# Design review: a minibinder against a Rieske domain protein

The starting design was a 67-residue minibinder that set two strands, their neighbouring loops and its second helix against a Rieske domain-containing protein from Acidobacteriota. All structures and binding effects described here were computed, not measured.

Target sequence: MNNKQWIRVTAMQNIPLREGRSVNVAGREIAIFNLGDRVLAIDGRCPHQGGPLAEGIVTGSTVVCPLHAWKISLETGSITKPDENPACVATHRTRIESGIVLVEVPEASQEMEERPLSCREQNRARLSASPSSSPAL

Starting design: QSEIERIAREAVRRAERILGEPLEAELEDDGEDYYLAFVLEKYPKLYRPLKRILLEGNRRLSRLRRQ

The predicted pose of the binder on its target:
Amino acid sequence: MNNKQWIRVTAMQNIPLREGRSVNVAGREIAIFNLGDRVLAIDGRCPHQGGPLAEGIVTGSTVVCPLHAWKISLETGSITKPDENPACVATHRTRIESGIVLVEVPEASQEMEERPLSCREQNRARLSASPSSSPAL
Amino acid sequence: QSEIERIAREAVRRAERILGEPLEAELEDDGEDYYLAFVLEKYPKLYRPLKRILLEGNRRLSRLRRQ
Repeated sequence: MNNKQWIRVTAMQNIPLREGRSVNVAGREIAIFNLGDRVLAIDGRCPHQGGPLAEGIVTGSTVVCPLHAWKISLETGSITKPDENPACVATHRTRIESGIVLVEVPEASQEMEERPLSCREQNRARLSASPSSSPAL
Repeated sequence: QSEIERIAREAVRRAERILGEPLEAELEDDGEDYYLAFVLEKYPKLYRPLKRILLEGNRRLSRLRRQ
């Protein structure tokens, strides 16, 4: 039903603790972050004016965009500062196999659907998926 | 605490030296880290050098919290 693919991106060792890396995953610019106990992935550009999120300060499970200091939850993609901000950053599932980071992205044909889900809808659907596939429940 | 303020002032002072005017930055504490919140949109010609200096300062502040 949903055609998603897992793409091998890089060795986890290539991402220093509490740092991000910008990677191209099936044509998408994605930022991946090593939090030690897990790796989290989001679209690489801040929704405000395209700040490079992989270069931001990681604090807890958030990243601070270097352009305007917006805080983005790496878990939900929501903007946590400034408060009550409707903007959203798409999140992507991650997996570690034998020390290699894999990132789940839609197949290109799926992204050309007539009415694709919004950033919030996609993130909400990812978080409400099976508890066994979620990193935190 | 005075070390946190010293590191923040040093980072801001270095950025202001390149900018040539006062820089708007706030020292924040979100319970996980200390960091400088700043806005660089207004300085398109100096964005990269200002960003580099301020992000280095923020890395130092974050490490102090975790010590």

Binder Asp30 and Asp33 hydrogen-bonded to target Thr59, while binder Leu40 paired backbone to backbone with target Leu67. Salt bridges joined binder Glu28, Asp30 and Lys51 to target Lys81, Lys71 and Glu55, respectively. Each mutant was compared with the parent sequence, meaning the best design up to that point.

## 1. Y35N + A37N

Y35N + A37N was far less likely to bind, by the model. On the binder's second strand, Tyr35 had packed against target Val64 and Ala37 had grazed target Ala69. No reliable pose emerged, perhaps because polar amides suited this nonpolar patch poorly.

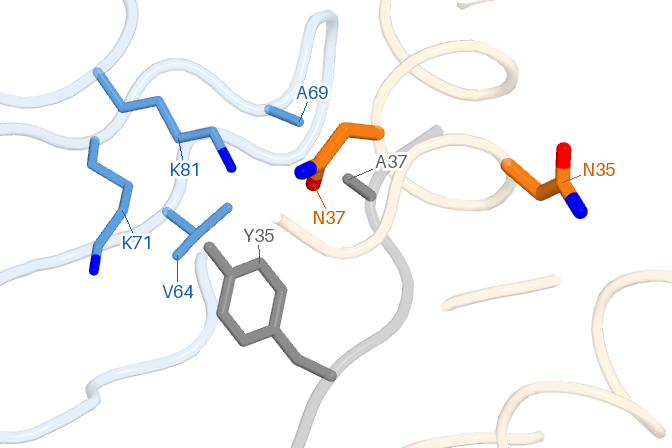
Y35N + A37N overlaid on the parent's pose near target Val64 and Ala69, with old side chains gray, new ones orange and target residues blue. These views use one predicted model apiece and draw its polar contacts as dashes; only those that persist from model to model count as bonds in the text.

## 2. E32Q + Y35F

Predicted affinity was much lower with E32Q + Y35F. Binder Glu32, in a loop, had rested on target Gly60, and binder Tyr35 on target Val64. Removing just a charge and a hydroxyl left no dependable pose, which those packing contacts did not explain.

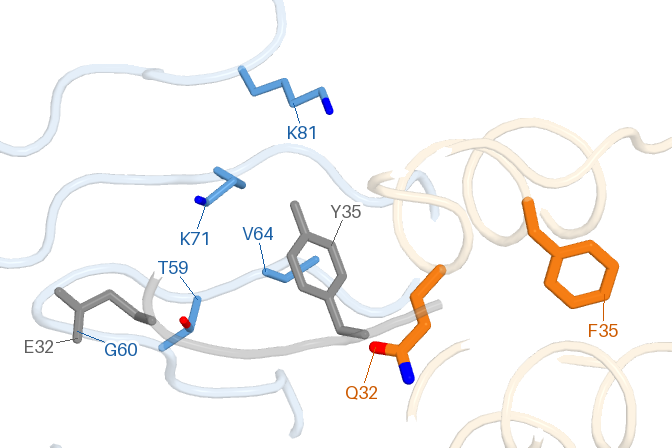
E32Q + Y35F overlaid on the parent's pose near target Thr59, Gly60 and Val64.

## 3. A37G + F38M

A37G + F38M ranked far worse. Both binder residues had only brushed the target, Ala37 at Ala69 and Phe38 along Pro66 to Ala69. The model could not place the mutant with confidence, possibly because the swaps loosened the second strand.

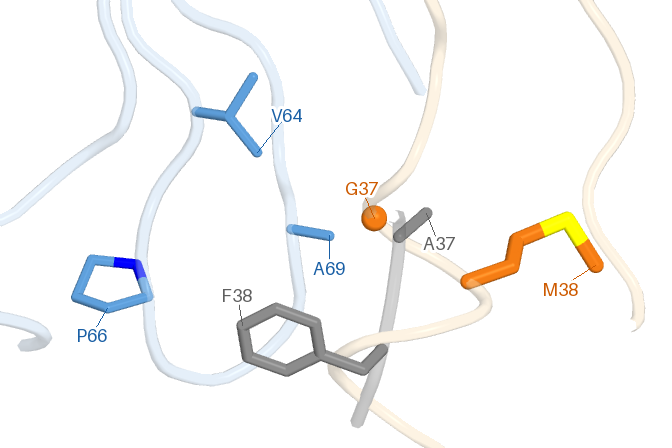
A37G + F38M with target Val64, Pro66 and Ala69.

## 4. Y43M + L55R

The modelled interaction got stronger with Y43M + L55R, which became the parent sequence. Binder Tyr43 had made no lasting contact from its loop, whereas flexible Met43 settled against nonpolar target Pro52, Pro66 and Leu67. On the second helix, Leu55 had skimmed target Glu55 and Ile57, whereas Arg55 formed a salt bridge with target Glu19. Either swap could have helped.

Elsewhere, binder Glu26 gained a salt bridge to target Lys81, while binder Glu41 let go of target His68 and binder Arg66 stopped packing on target Arg18.

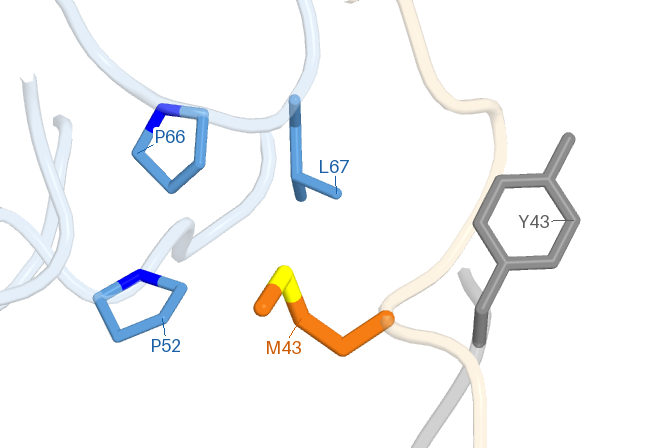
Y43M, with the two binders superimposed, beside target Pro52, Pro66 and Leu67.

## 5. E32T + Y47M

E32T + Y47M was predicted to be damaging. Binder Thr32 only grazed target Thr59 and Gly60, where Glu32 had packed on Gly60. On the helix, Tyr47 had leaned on target Glu55, but Met47 scarcely reached target Pro66, which binder Met43 also stopped packing against. The smaller side chains probably covered too little surface.

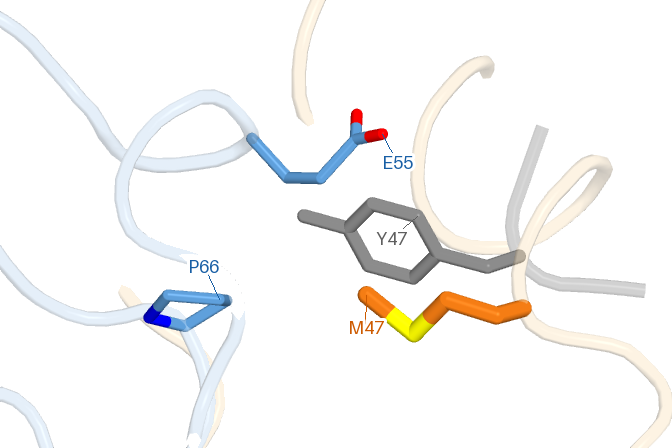
Y47M with target Glu55 and Pro66.

## 6. E32L + K51R

With E32L + K51R, the modelled interaction became much weaker. The parent's Glu32 had lain against target Gly60, and its helical Lys51 had paired with target Glu55. Arginine kept the positive charge, but without a trustworthy pose neither swap could be singled out.

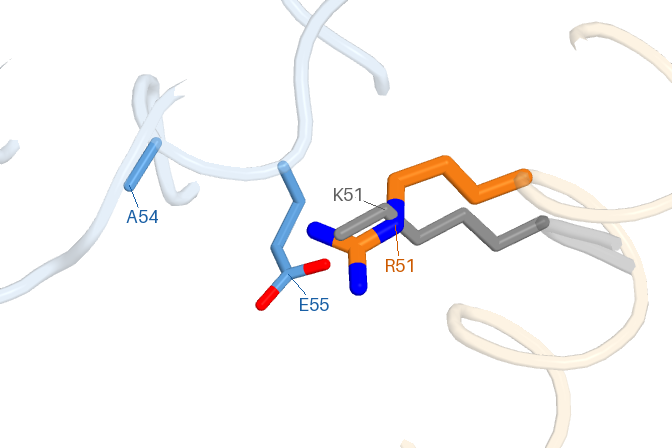
K51R overlaid on the parent's pose near target Ala54 and Glu55.

## 7. E28Q + D30G

E28Q + D30G had far lower predicted affinity and no convincing pose. Binder Glu28, on the first strand, had paired with target Lys81, and loop residue Asp30 with target Lys71 and Thr59. Stripping these acids probably left the lysines without partners.

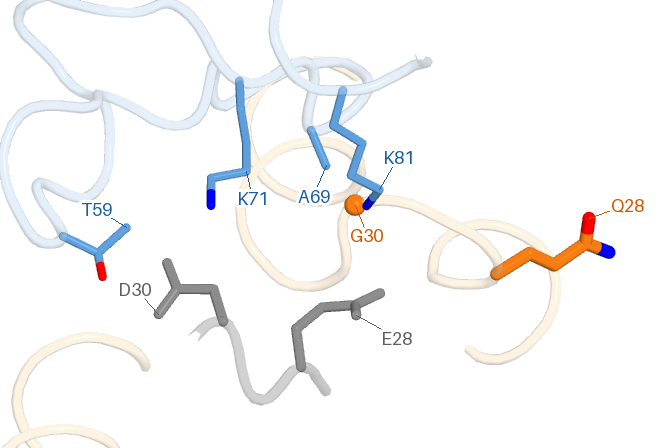
E28Q + D30G overlaid on the parent's pose near target Thr59, Lys71 and Lys81.

## 8. D33L + V39P

The model judged D33L + V39P much less likely to bind and found no settled pose. Binder Asp33 had engaged target Arg18 and Thr59 through polar bonds that leucine cannot make. Binder Val39 had packed on target His68, and proline may have distorted the adjacent backbone pairing.

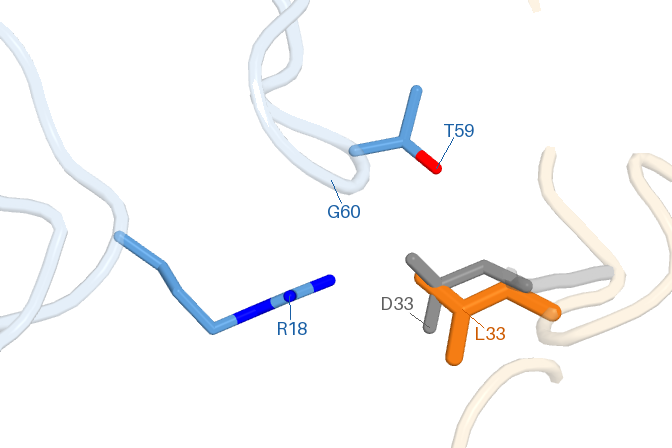
D33L overlaid on the parent's pose near target Arg18, Thr59 and Gly60.

## 9. E26L + Y47V

E26L + Y47V was predicted to be severely damaging. The swaps removed the first-strand salt bridge from binder Glu26 to target Lys81 and the Tyr47 ring that lay on target Glu55. Valine may have been too short, though the uncertain pose left this unresolved.

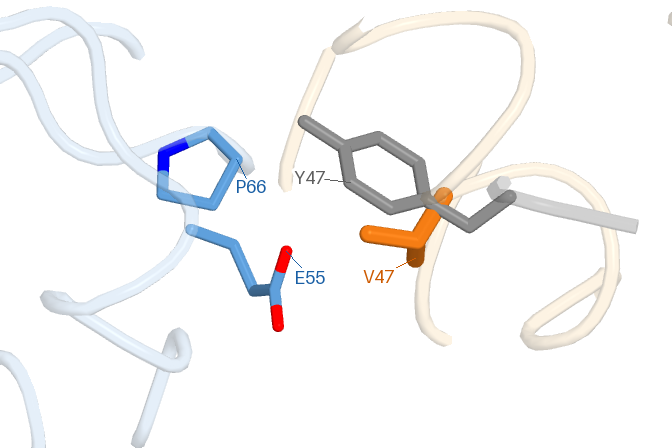
Y47V overlaid on the parent's pose near target Glu55 and Pro66.

## 10. G57A

G57A ranked better and was carried forward. Neither glycine nor alanine at this binder position touched the target consistently, and binder Tyr47 lost its packing on target Glu55, so contacts did not explain the gain. Alanine favors helices and may have steadied the second one.

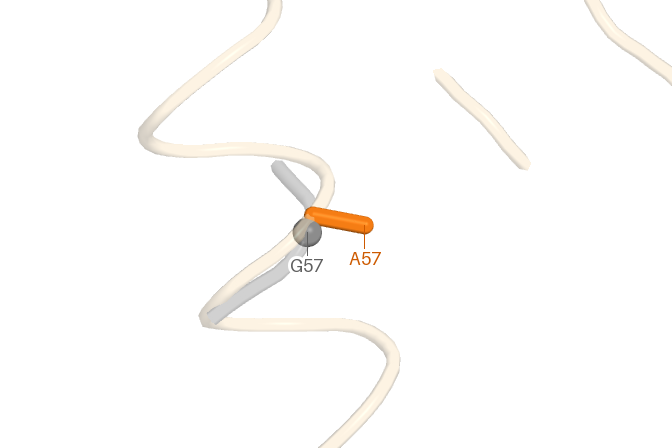
G57A, with no target residue close enough to be drawn.

## 11. L54F

L54F lowered predicted affinity. Helical binder Leu54 had packed against target Ile57, which the phenylalanine only grazed. Binder Ala37 gained contact with target Val64, and binder Leu40 with target Pro66, but binder Glu32 and Asp33 lost their hold on target Gly60 and Thr59. The bulkier ring may have shifted the binder's seating.

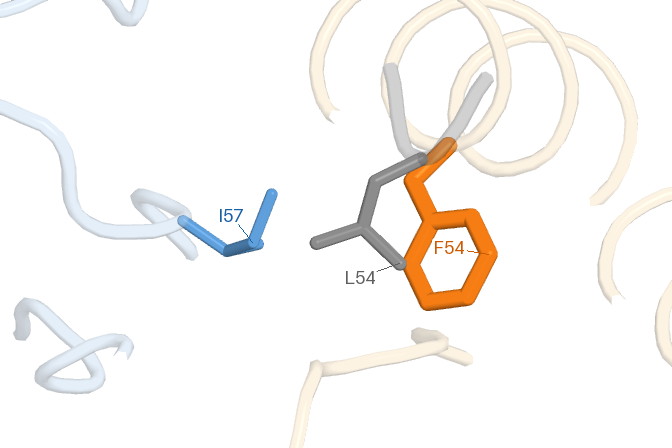
L54F with target Ile57.

## 12. D33N

The modelled interaction got weaker with D33N. Binder Asn33 kept the hydrogen bond to target Thr59 but lost the packing there and the salt bridge to target Arg18. Neighbouring Glu32 also came off target Gly60. Since the side chains are similar in size, this lone swap suggested that the charge mattered.

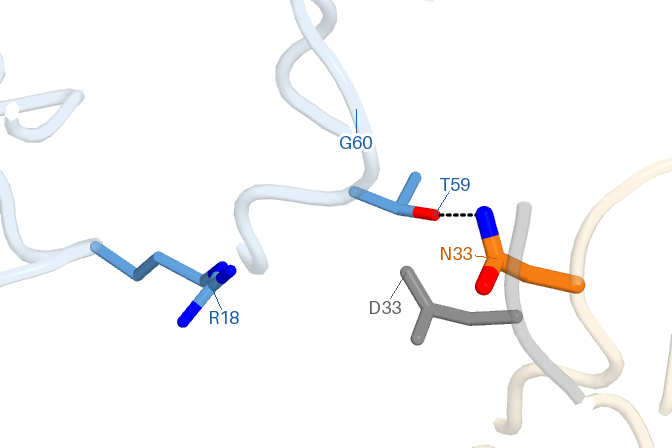
D33N with target Arg18, Thr59 and Gly60.

## 13. A37V + K42R

A37V + K42R ranked much worse. Binder Val37 packed on target Ile57 and Ala69, which alanine had only brushed, while loop residue Arg42 stayed as marginal to target Leu67 as lysine had been. Binder Tyr47 regained target Glu55, but binder Val39 and Leu40 lost their hold on target His68, and binder Glu26 its bridge to target Lys81. The extra bulk may have pried those contacts apart.

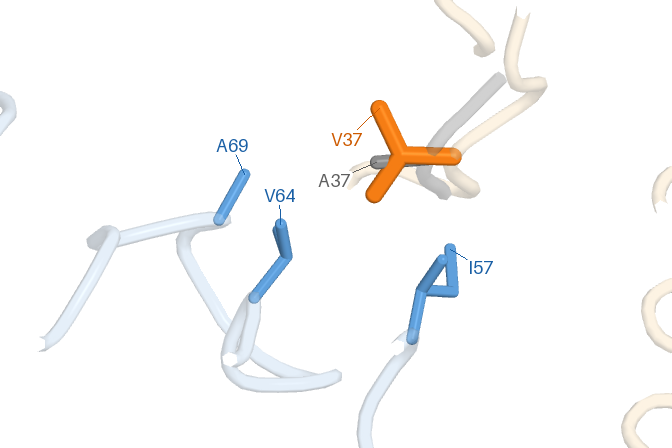
A37V with target Ile57, Val64 and Ala69.

## 14. V39P + R55L

Binding was far less likely, by the model, for V39P + R55L, which had no reliable pose. The swaps replaced binder Val39, which had rested on target His68, and removed the salt bridge from binder Arg55 to target Glu19. Either change could have been responsible.

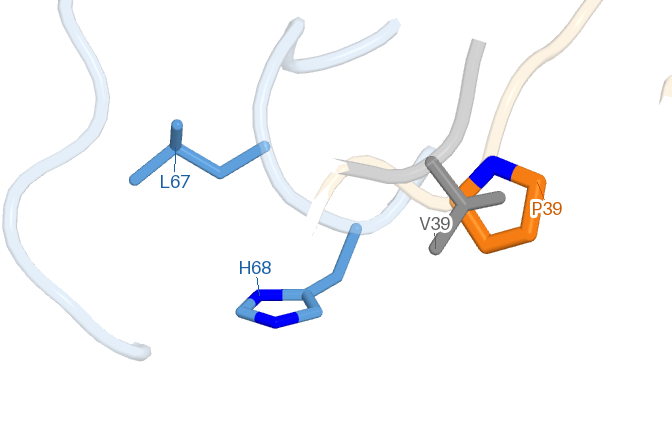
V39P with target Leu67 and His68.

## 15. V39P + K51F

V39P + K51F sharply reduced predicted affinity. Binder Pro39 only skimmed target His68, where valine had packed. Binder Phe51 traded the salt bridge to target Glu55 for packing on Pro52, Glu55 and Pro66. Binder Arg55 now paired with target Glu55 but came close to the like-charged target Arg21.

Binder Asn58 gained contact with target Ile57, while binder Glu26, Tyr35 and Met43 lost contacts with target Lys81, Thr59 and Pro66, respectively. Proline at 39 was a recurring suspect, though never tested alone.

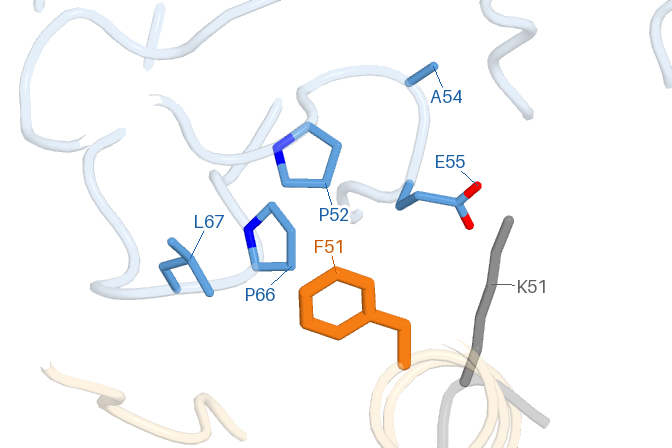
K51F with target Pro52, Glu55 and Pro66.

## 16. E26W + Y47W

E26W + Y47W was predicted to be advantageous and became the parent sequence. Binder Trp26 replaced a salt bridge to target Lys81 with packing on Lys81 and Ala69. Binder Trp47 hydrogen-bonded to target Glu55 and packed on Glu55 and Pro66, both of which tyrosine had by then only brushed. The broad indole rings probably filled space that smaller residues could not, although their separate contributions were unknown.

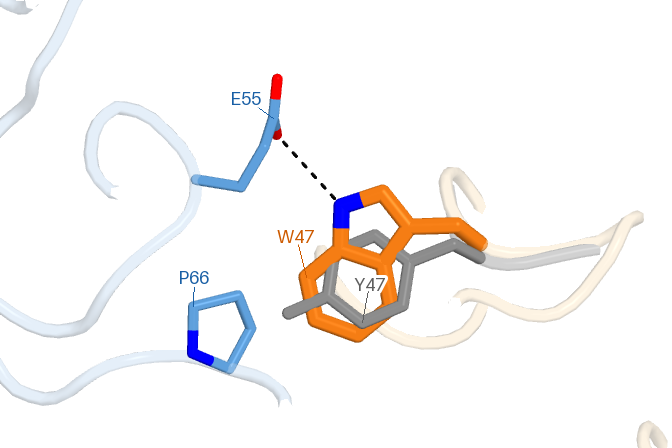
Y47W with target Glu55 and Pro66.

## 17. V39I + M43Y

The modelled interaction was much weaker for V39I + M43Y. Binder Ile39 packed on target His68 more closely than valine had, but Tyr43 lost methionine's contacts with target Pro52, Pro66 and Leu67. Binder Leu40 gave up packing on target Leu67 and its bond to His68, gaining packing and a backbone bond at Pro66. Binder Glu41 bonded to target His68, while binder Trp47 lost its hydrogen bond to target Glu55. Losing the methionine plausibly unsettled this region.

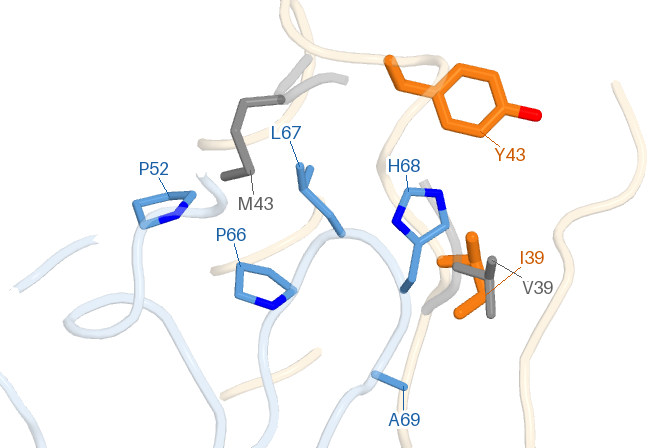
V39I + M43Y with target Pro52, Pro66, Leu67 and His68.

## What the predictions favor

The best design was mutant 16, carrying E26W + Y43M + Y47W + L55R + G57A. It ranked far better than the start, with a confidently predicted interface.

Final design: QSEIERIAREAVRRAERILGEPLEAWLEDDGEDYYLAFVLEKMPKLWRPLKRILREANRRLSRLRRQ

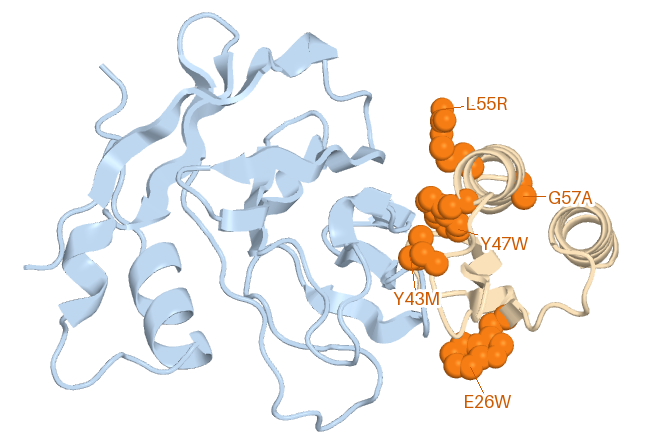
The final complex, with the target pale blue, the binder pale orange and side chains that differ from the start as orange spheres.

The predictions favored acids at binder positions 28, 30 and 33, facing target Lys81, Lys71 and Arg18, with the clearest evidence for Asp33. They also favored keeping binder Lys51 and Arg55 opposite target Glu55 and Glu19, Glu32 on target Gly60, and Tyr35 on target Thr59 and Val64.

Around target Pro52, Pro66 and Leu67, the preferred binder combined flexible Met43, broad Trp47 and the backbone pairing of Leu40. Binder Trp26 covered target Ala69 and Lys81, Leu54 suited target Ile57, and Ala57 probably supported the helix.

The model argued against neutralizing binder Asp33 or putting phenylalanine at 54. Less certainly, because the swaps came in pairs, it disfavored proline at 39, smaller residues at 47 and replacing Ala37. Extra local packing did not pay when established contacts were lost elsewhere.